The starting design is an 84-residue helical minibinder that lays its first two helices across a largely helical face of peptidyl-tRNA hydrolase from Rhodoblastus sphagnicola. All structures here are computed, and each change in affinity is a model's judgment of the interface, with nothing measured.

Target: MRLEVGRRCAGGSVAGKSGRTGIALRRLENQGYIARMKQVLLVNSALALPPGKMAAQVAHASIAAFLVATNANRQKWLDVGMPKIVLDGQNEAQLDMMLRRAREADIPAYLVRDAGRTVVAAGTVTCLGLGPAPIREIDALTGALVLLK

Starting binder: DEEGRINLAIRLGLQFTDEIQNVLKKIGFDPDDPEVDDFIMQLLEFKDKIFDRDDDGELSDDELARLFRRLRREIRRFGRERAQ

Modelled complex:
């Protein structure tokens, strides 16, 4: 059932892989005092967007999902340093499916569509923001996905 | 290399997002506050203008970094003005 706290967080990148907070986050998870929160950003990698456009879409998804999240989840997530994970969402069909699954699980989500430029058609799905929400709920949806390369 | 450029772009985008969310934390984000909503809508429109200004659909690493630095300055200015 539940074996070891914290060990499952190492199955990919720990949310605090950005350095100095990783040890503190692991300690808090082991003590169970702070609801562990993260936000996940799924990129439509099939579009092969230029890096700058991809970065802008990721930022849009993060902010828009944050705005639709519950107040309690936003506050907790802000308090723990706003951990974000960017994953390979593969393609539009995968992102649409994940949006549907997020809605069924009551996880706040925002699907970003491009406004229409010469690179992609208007309304093209580029990125999906999930959360901020408890890590366990997010992992249930995204645990099989890989980091964006 | 290409993997390094992708990683840099992601890191810069996340830094931009961190700065927005830090300002919202400082001002006590209220989803019903129209001034906060107006600011966020302006930032999202500014992102869209970034895409519209680049007909080639590409930005160099230096252009991307300069762009995000400008956005961070505007966000910090907004935060200072509301903290009065």
């Amino acid at each position: 059932m539940r074996l070891e706290v914290g060990r499952r967080c190492a199955g990919g990148s720990v949310a605090g892989k950005s350095g100095r907070t990783g040890i503190a986050l692991r300690r808090l998870e082991n003590q169970g005092y702070i609801a562990r929160m993260k936000q996940v950003l799924l990129v439509n990698s099939a579009l092969a967007l230029p890096p700058g456009k991809m970065a802008a879409q990721v930022a849009h998804a993060s902010i828009a999902a944050f705005l639709v999240a519950t107040n309690a989840n936003r506050q907790k997530w802000l308090d723990v340093g706003m951990p974000k994970i960017v994953l390979d969402g593969q393609n539009e069909a995968q992102l649409d499916m994940m949006l549907r699954r997020a809605r069924e699980a009551d996880i706040p989500a925002y699907l970003v569509r491009d406004a229409g430029r010469t690179v992609v058609a208007a309304g093209t799905v580029t990125c999906l923001g999930l959360g901020p929400a408890p890590i366990r709920e997010i992992d249930a949806l995204t645990g099989a996905l890989v980091l964006l390369k | 290399d290409e993997e390094g450029r992708i990683n840099l772009a992601i890191r810069l985008g996340l830094q931009f997002t961190d700065e927005i969310q830090n300002v919202l934390k400082k001002i006590g984000f209220d989803p019903d506050d129209p001034e906060v909503d107006d600011f966020i809508m302006q930032l999202l429109e500014f992102k869209d203008k970034i895409f519209d200004r680049d007909d080639d659909g590409e930005l160099s690493d230096d252009e991307l970094a300069r762009l995000f630095r400008r956005l961070r300055r505007e966000i910090r200015r907004f935060g200072r003005e509301r903290a009065q």

Binder helix 1 runs from target P51 past I63 to L78, with D18 and Q21 making polar contacts to target K84. Helix 2 lies against target A56, H60 and L67. Each candidate is compared with its parent, the best design up to that point.

With I10L/D37R, predicted affinity rises, and this becomes the parent. In helix 1, L10 keeps target M54 and V86 but gives up V58 and L148. In helix 2, D37 had no steady partner, while the longer R37 hydrogen-bonds to the backbone of target L67. That bond may help, though the two substitutions cannot be separated.

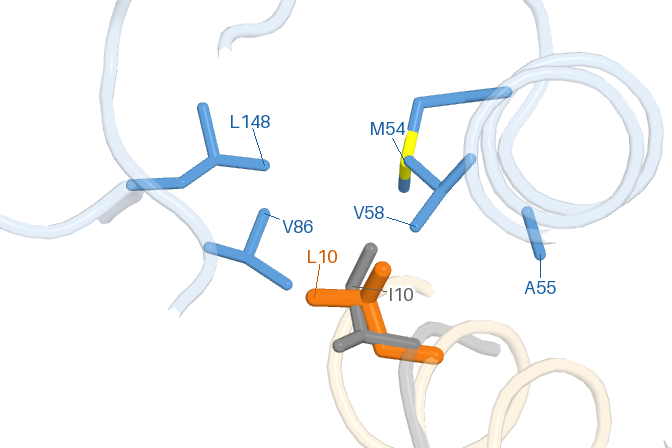
I10L near target M54, V58, V86 and L148, with the old side chain gray, the new one orange and target residues blue. Here and below, any dashes link polar atoms that lie close in one sampled model; some don't hold up in repeat predictions, and the text doesn't count them.

D18E lowers predicted affinity. The glutamate still touches target M82 but loses the salt bridge to K84. The charge is unchanged, so the extra methylene probably puts the carboxylate in the wrong place.

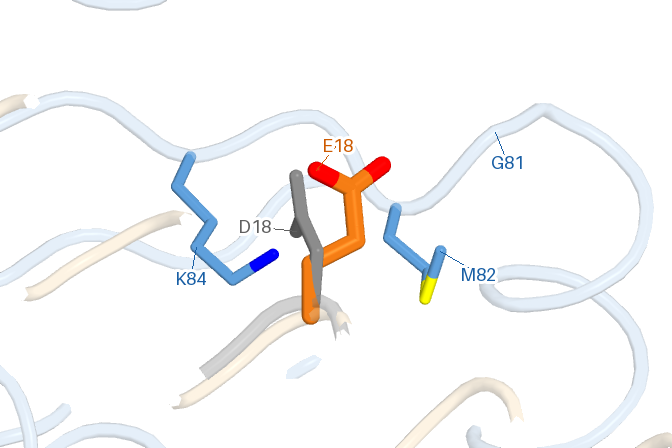
D18E beside target M82 and K84.

For L10K/F51Y/D52E, predicted affinity falls sharply, and the model cannot place the binder reliably. In the parent, L10 rests on target M54 and V86, F51 on G52 and A56, and D52 pairs with K53 and R117. A charge in the greasy site at position 10 is one plausible cause.

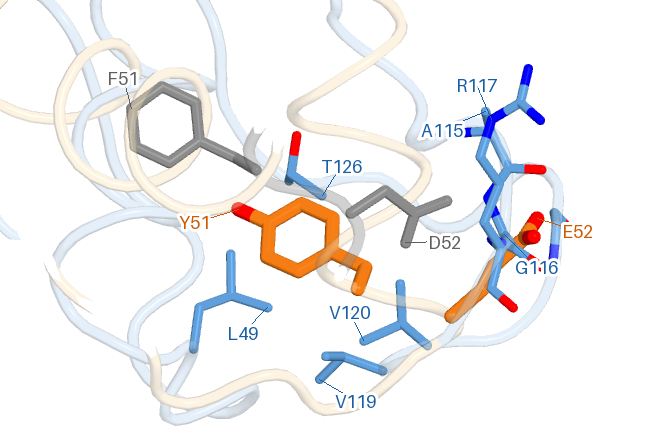
D52E and F51Y, overlaid on the earlier pose, with target L49, R117 and V119.

I20V/D52E/D56L raises predicted affinity and is carried forward, with a shifted pose. The smaller V20 still meets target I63. In helix 2, E52 gives up the aspartate's salt bridges and only grazes R117, while L56 settles on target G52, where D56 had little contact. A nonpolar side chain may suit that exposed glycine, but the credit belongs to the set.

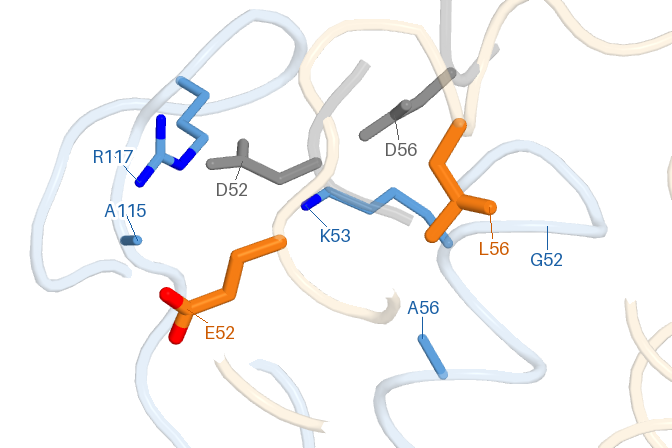
D52E and D56L near target G52, K53 and R117, with the old binder overlaid on the new pose.

Predicted affinity drops steeply with L10Y/T17W/L64Q, and no dependable pose emerges. The parent has L10 against target V86 and L148, T17 against S62 and K84, and helix 3's L64 against P51 and G52. Two large aromatics may crowd helix 1, while glutamine removes a hydrophobic contact.

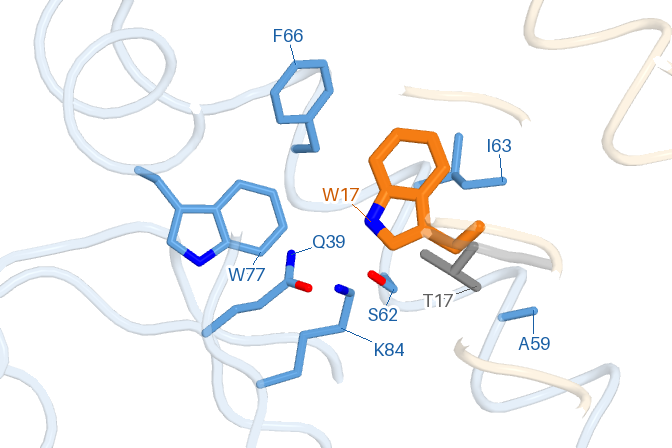
T17W among target S62, I63, W77 and K84.

L10E/L12W/F68L also brings a large fall in predicted affinity, leaving the binding mode uncertain. Parent L12 only brushes target A55, which F68 contacts from helix 3. All the charged or aromatic replacements of L10 have now fared badly, suggesting an aliphatic site, although each came with other changes.

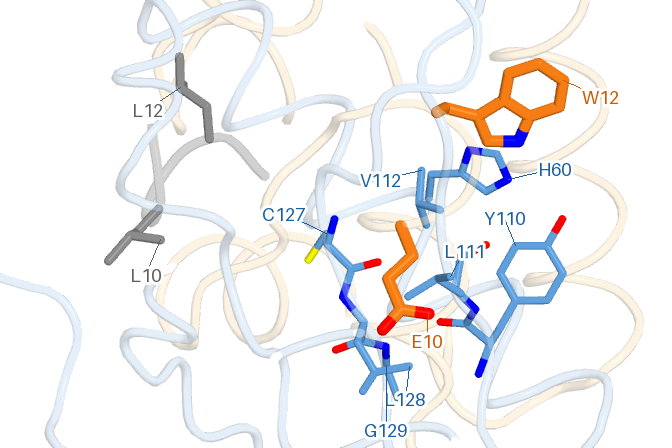
L10E and L12W, overlaid on the earlier pose, with target H60, Y110 and L128.

Under R5A/F16Y/L56I, predicted affinity falls a long way. A5 still touches target P51 and I56 still touches G52, but Y16 loses most of the phenylalanine's contact with I63. Binder I6 and A9 also lose contacts. The added hydroxyl may sit poorly beside a nonpolar patch, though it is not tested alone.

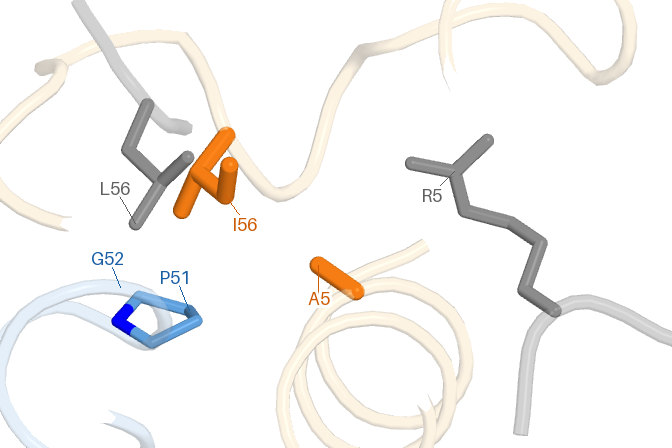
L56I and R5A by target P51 and G52, with the old binder overlaid on the new pose.

Q21K alone sends predicted affinity far down, with no trustworthy pose. Q21 hydrogen-bonds to target S62 and K84 and lies against W77. Its amide can both donate and accept hydrogen bonds, whereas lysine only donates and would bring a positive charge next to K84. Either could explain the loss.

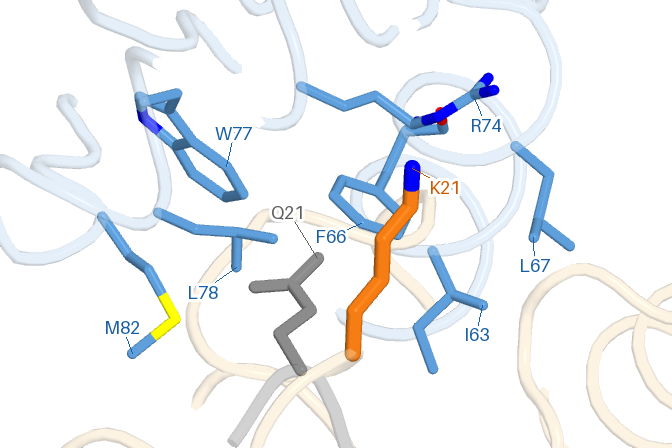
Q21K, overlaid on the earlier pose, near target F66, W77 and M82.

Predicted affinity rises with K47L, which joins the parent. This helix 2 position trades contact with target H60 for I63, and binder T17 picks up I63 too. Leucine probably suits this nonpolar surface because it covers it without bringing a charge along.

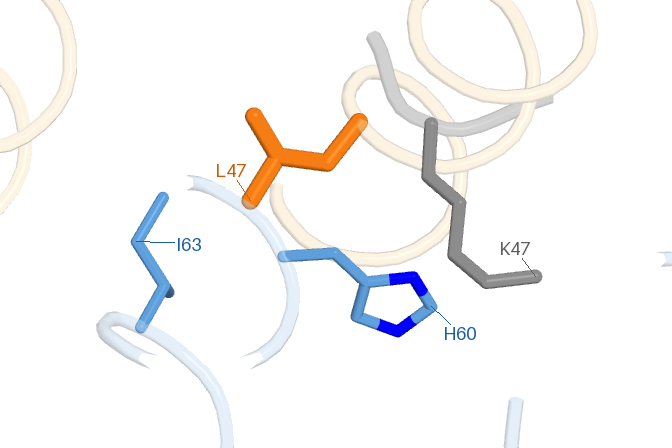
K47L beside target H60 and I63.

T17Y/F51S/L56Q cuts predicted affinity heavily, and the pose moves. Y17 reaches target L41 and hydrogen-bonds to the V58 backbone, but binder Q21 loses its bond to the S62 backbone. S51 finds target K53 and Q57 while abandoning the phenylalanine's cover of A56, A59 and H60. Q56 hardly engages. The new contacts apparently cannot replace the old ones.

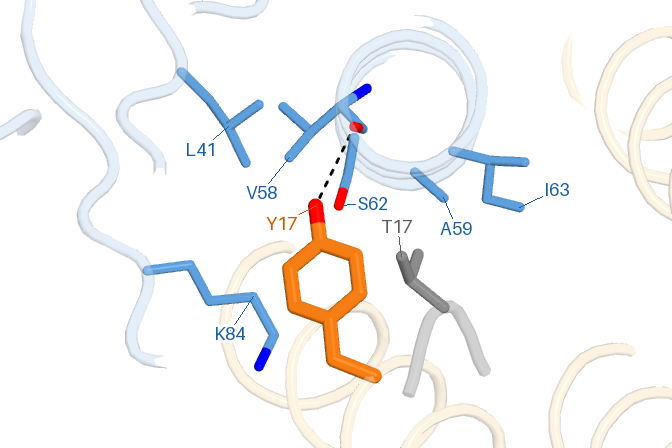
T17Y among target L41, V58, S62 and K84.

G13A leaves predicted affinity about level, so the parent stays. The new methyl on helix 1 rests on target A55, which glycine scarcely reached. Nearby contacts are both gained and lost, perhaps cancelling out.

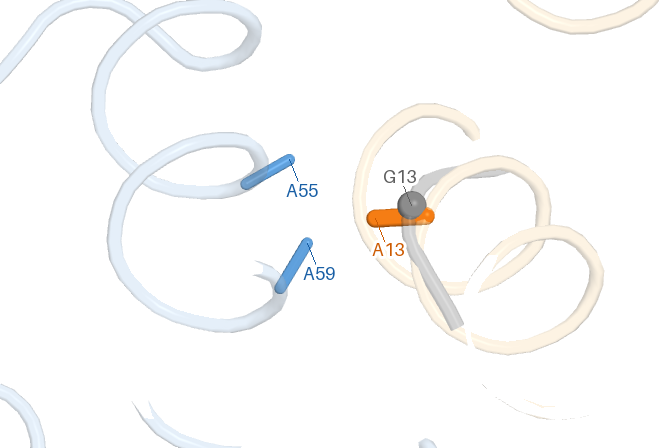
G13A facing target A55 and A59.

With T17M, predicted affinity falls substantially. Methionine keeps target I63, loses K84 and adds V58, A59 and S62, but the pose shifts and Q21 again loses its bond to the S62 backbone. This single substitution suggests that a long side chain here displaces helix 1, which also fits the tryptophan and tyrosine candidates.

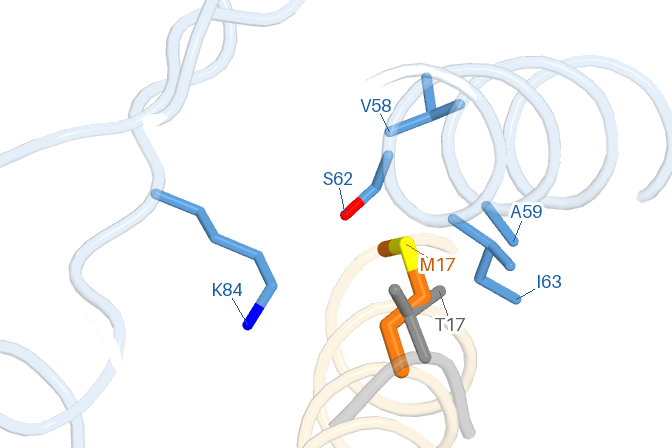
T17M among target V58, A59, S62 and I63.

A steep fall in predicted affinity follows D48I/E52I. In this parent, D48 hydrogen-bonds to the backbone of target M1 and E52 forms a salt bridge with R117. The isoleucines touch H60 and R117 but can make neither polar interaction. Q21's backbone bond to S62 goes as well, so the effect seems to extend beyond helix 2.

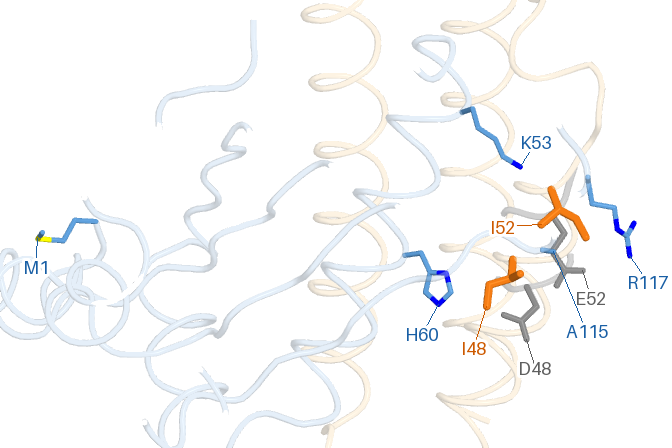
E52I and D48I near target M1, H60 and R117.

D54W lifts predicted affinity and is kept. The aspartate in helix 2 barely reached target R117, whereas tryptophan lies on P51 and G52. A proline ring and an exposed glycine make a good surface for a flat aromatic, which likely explains the gain. Helix 1 adjusts too, with T17 leaving target K84 for A59 and S62.

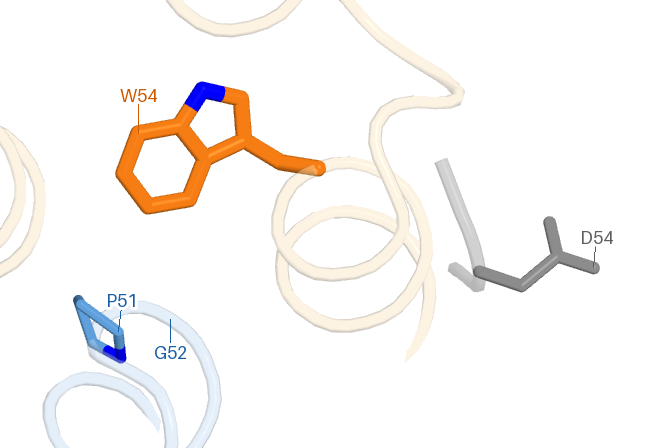
D54W at target P51 and G52, with the old binder overlaid on the new pose.

Predicted affinity holds roughly steady with I6V/K25R, and neither is adopted. Both helix 1 positions keep their partners, target P51 and L78 respectively. R25 adds a salt bridge to D79, but a pair at the edge of the interface may be worth little in water.

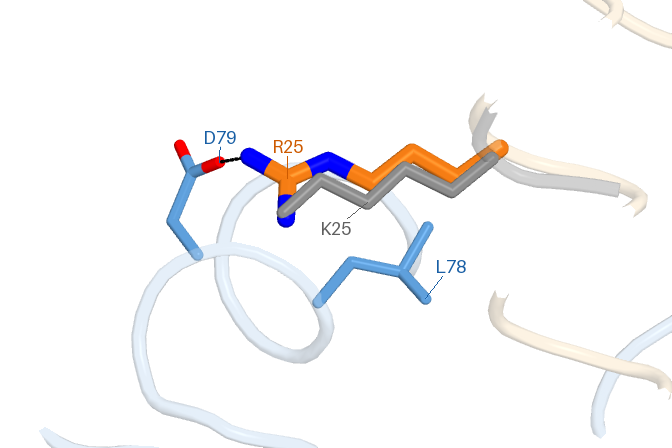
K25R beside target L78 and D79.

E52S makes no real difference to predicted affinity, and the parent is retained. Here E52 only skims target R117, and serine only skims T118. This parent therefore seems not to need a charge at position 52.

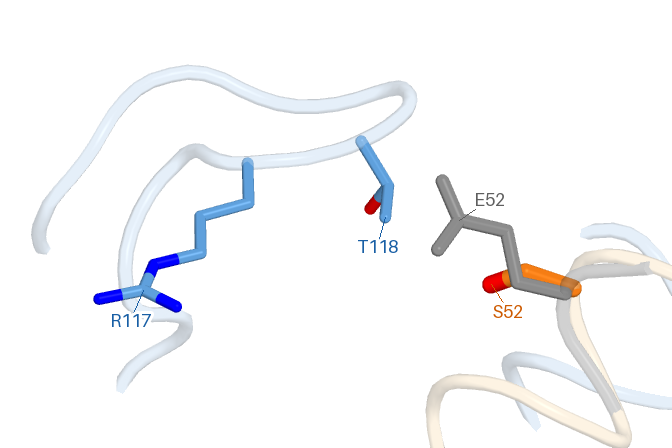
E52S near target R117 and T118.

The best design carries I10L/I20V/D37R/K47L/D52E/D54W/D56L. Its interface is confidently modelled, and its predicted affinity is far above that of the start.

Final binder: DEEGRINLALRLGLQFTDEVQNVLKKIGFDPDDPEVRDFIMQLLEFLDKIFERWDLGELSDDELARLFRRLRREIRRFGRERAQ

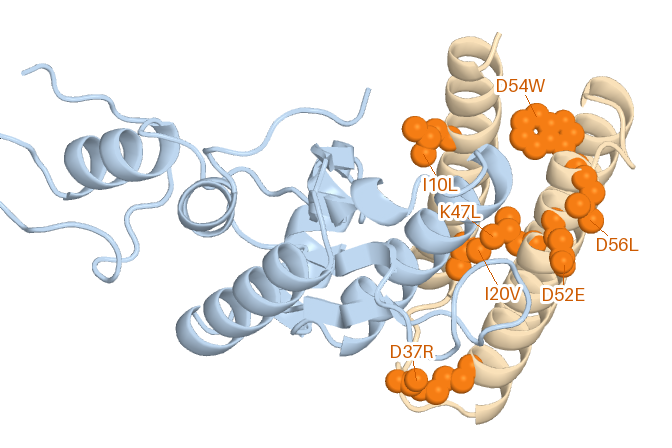
The final complex, with the target pale blue, the binder pale orange and side chains that differ from the start as orange spheres.

The predictions favor a mostly nonpolar interface held in register by precise polar contacts. The clearest are binder Q21, bonding to target S62 and K84, and D18, pairing with K84. Lysine at 21 and even glutamate at 18 are disfavored. Position 17 does best with its small threonine, so avoid long or bulky side chains there.

Along the target helix from P51 to L67, the model prefers hydrophobic cover: an aromatic at binder position 54 over P51 and G52, leucine at 47 and a small aliphatic at 20. Evidence from combined substitutions also supports keeping leucine at 10, phenylalanine at 16 and 51, and the D48 carboxylate, which finally bonds to target H60. Conservative changes at 6, 13 and 25, or serine at 52, are tolerated without a predicted gain. Above all, avoid added contacts that come at the cost of Q21's hydrogen bonds.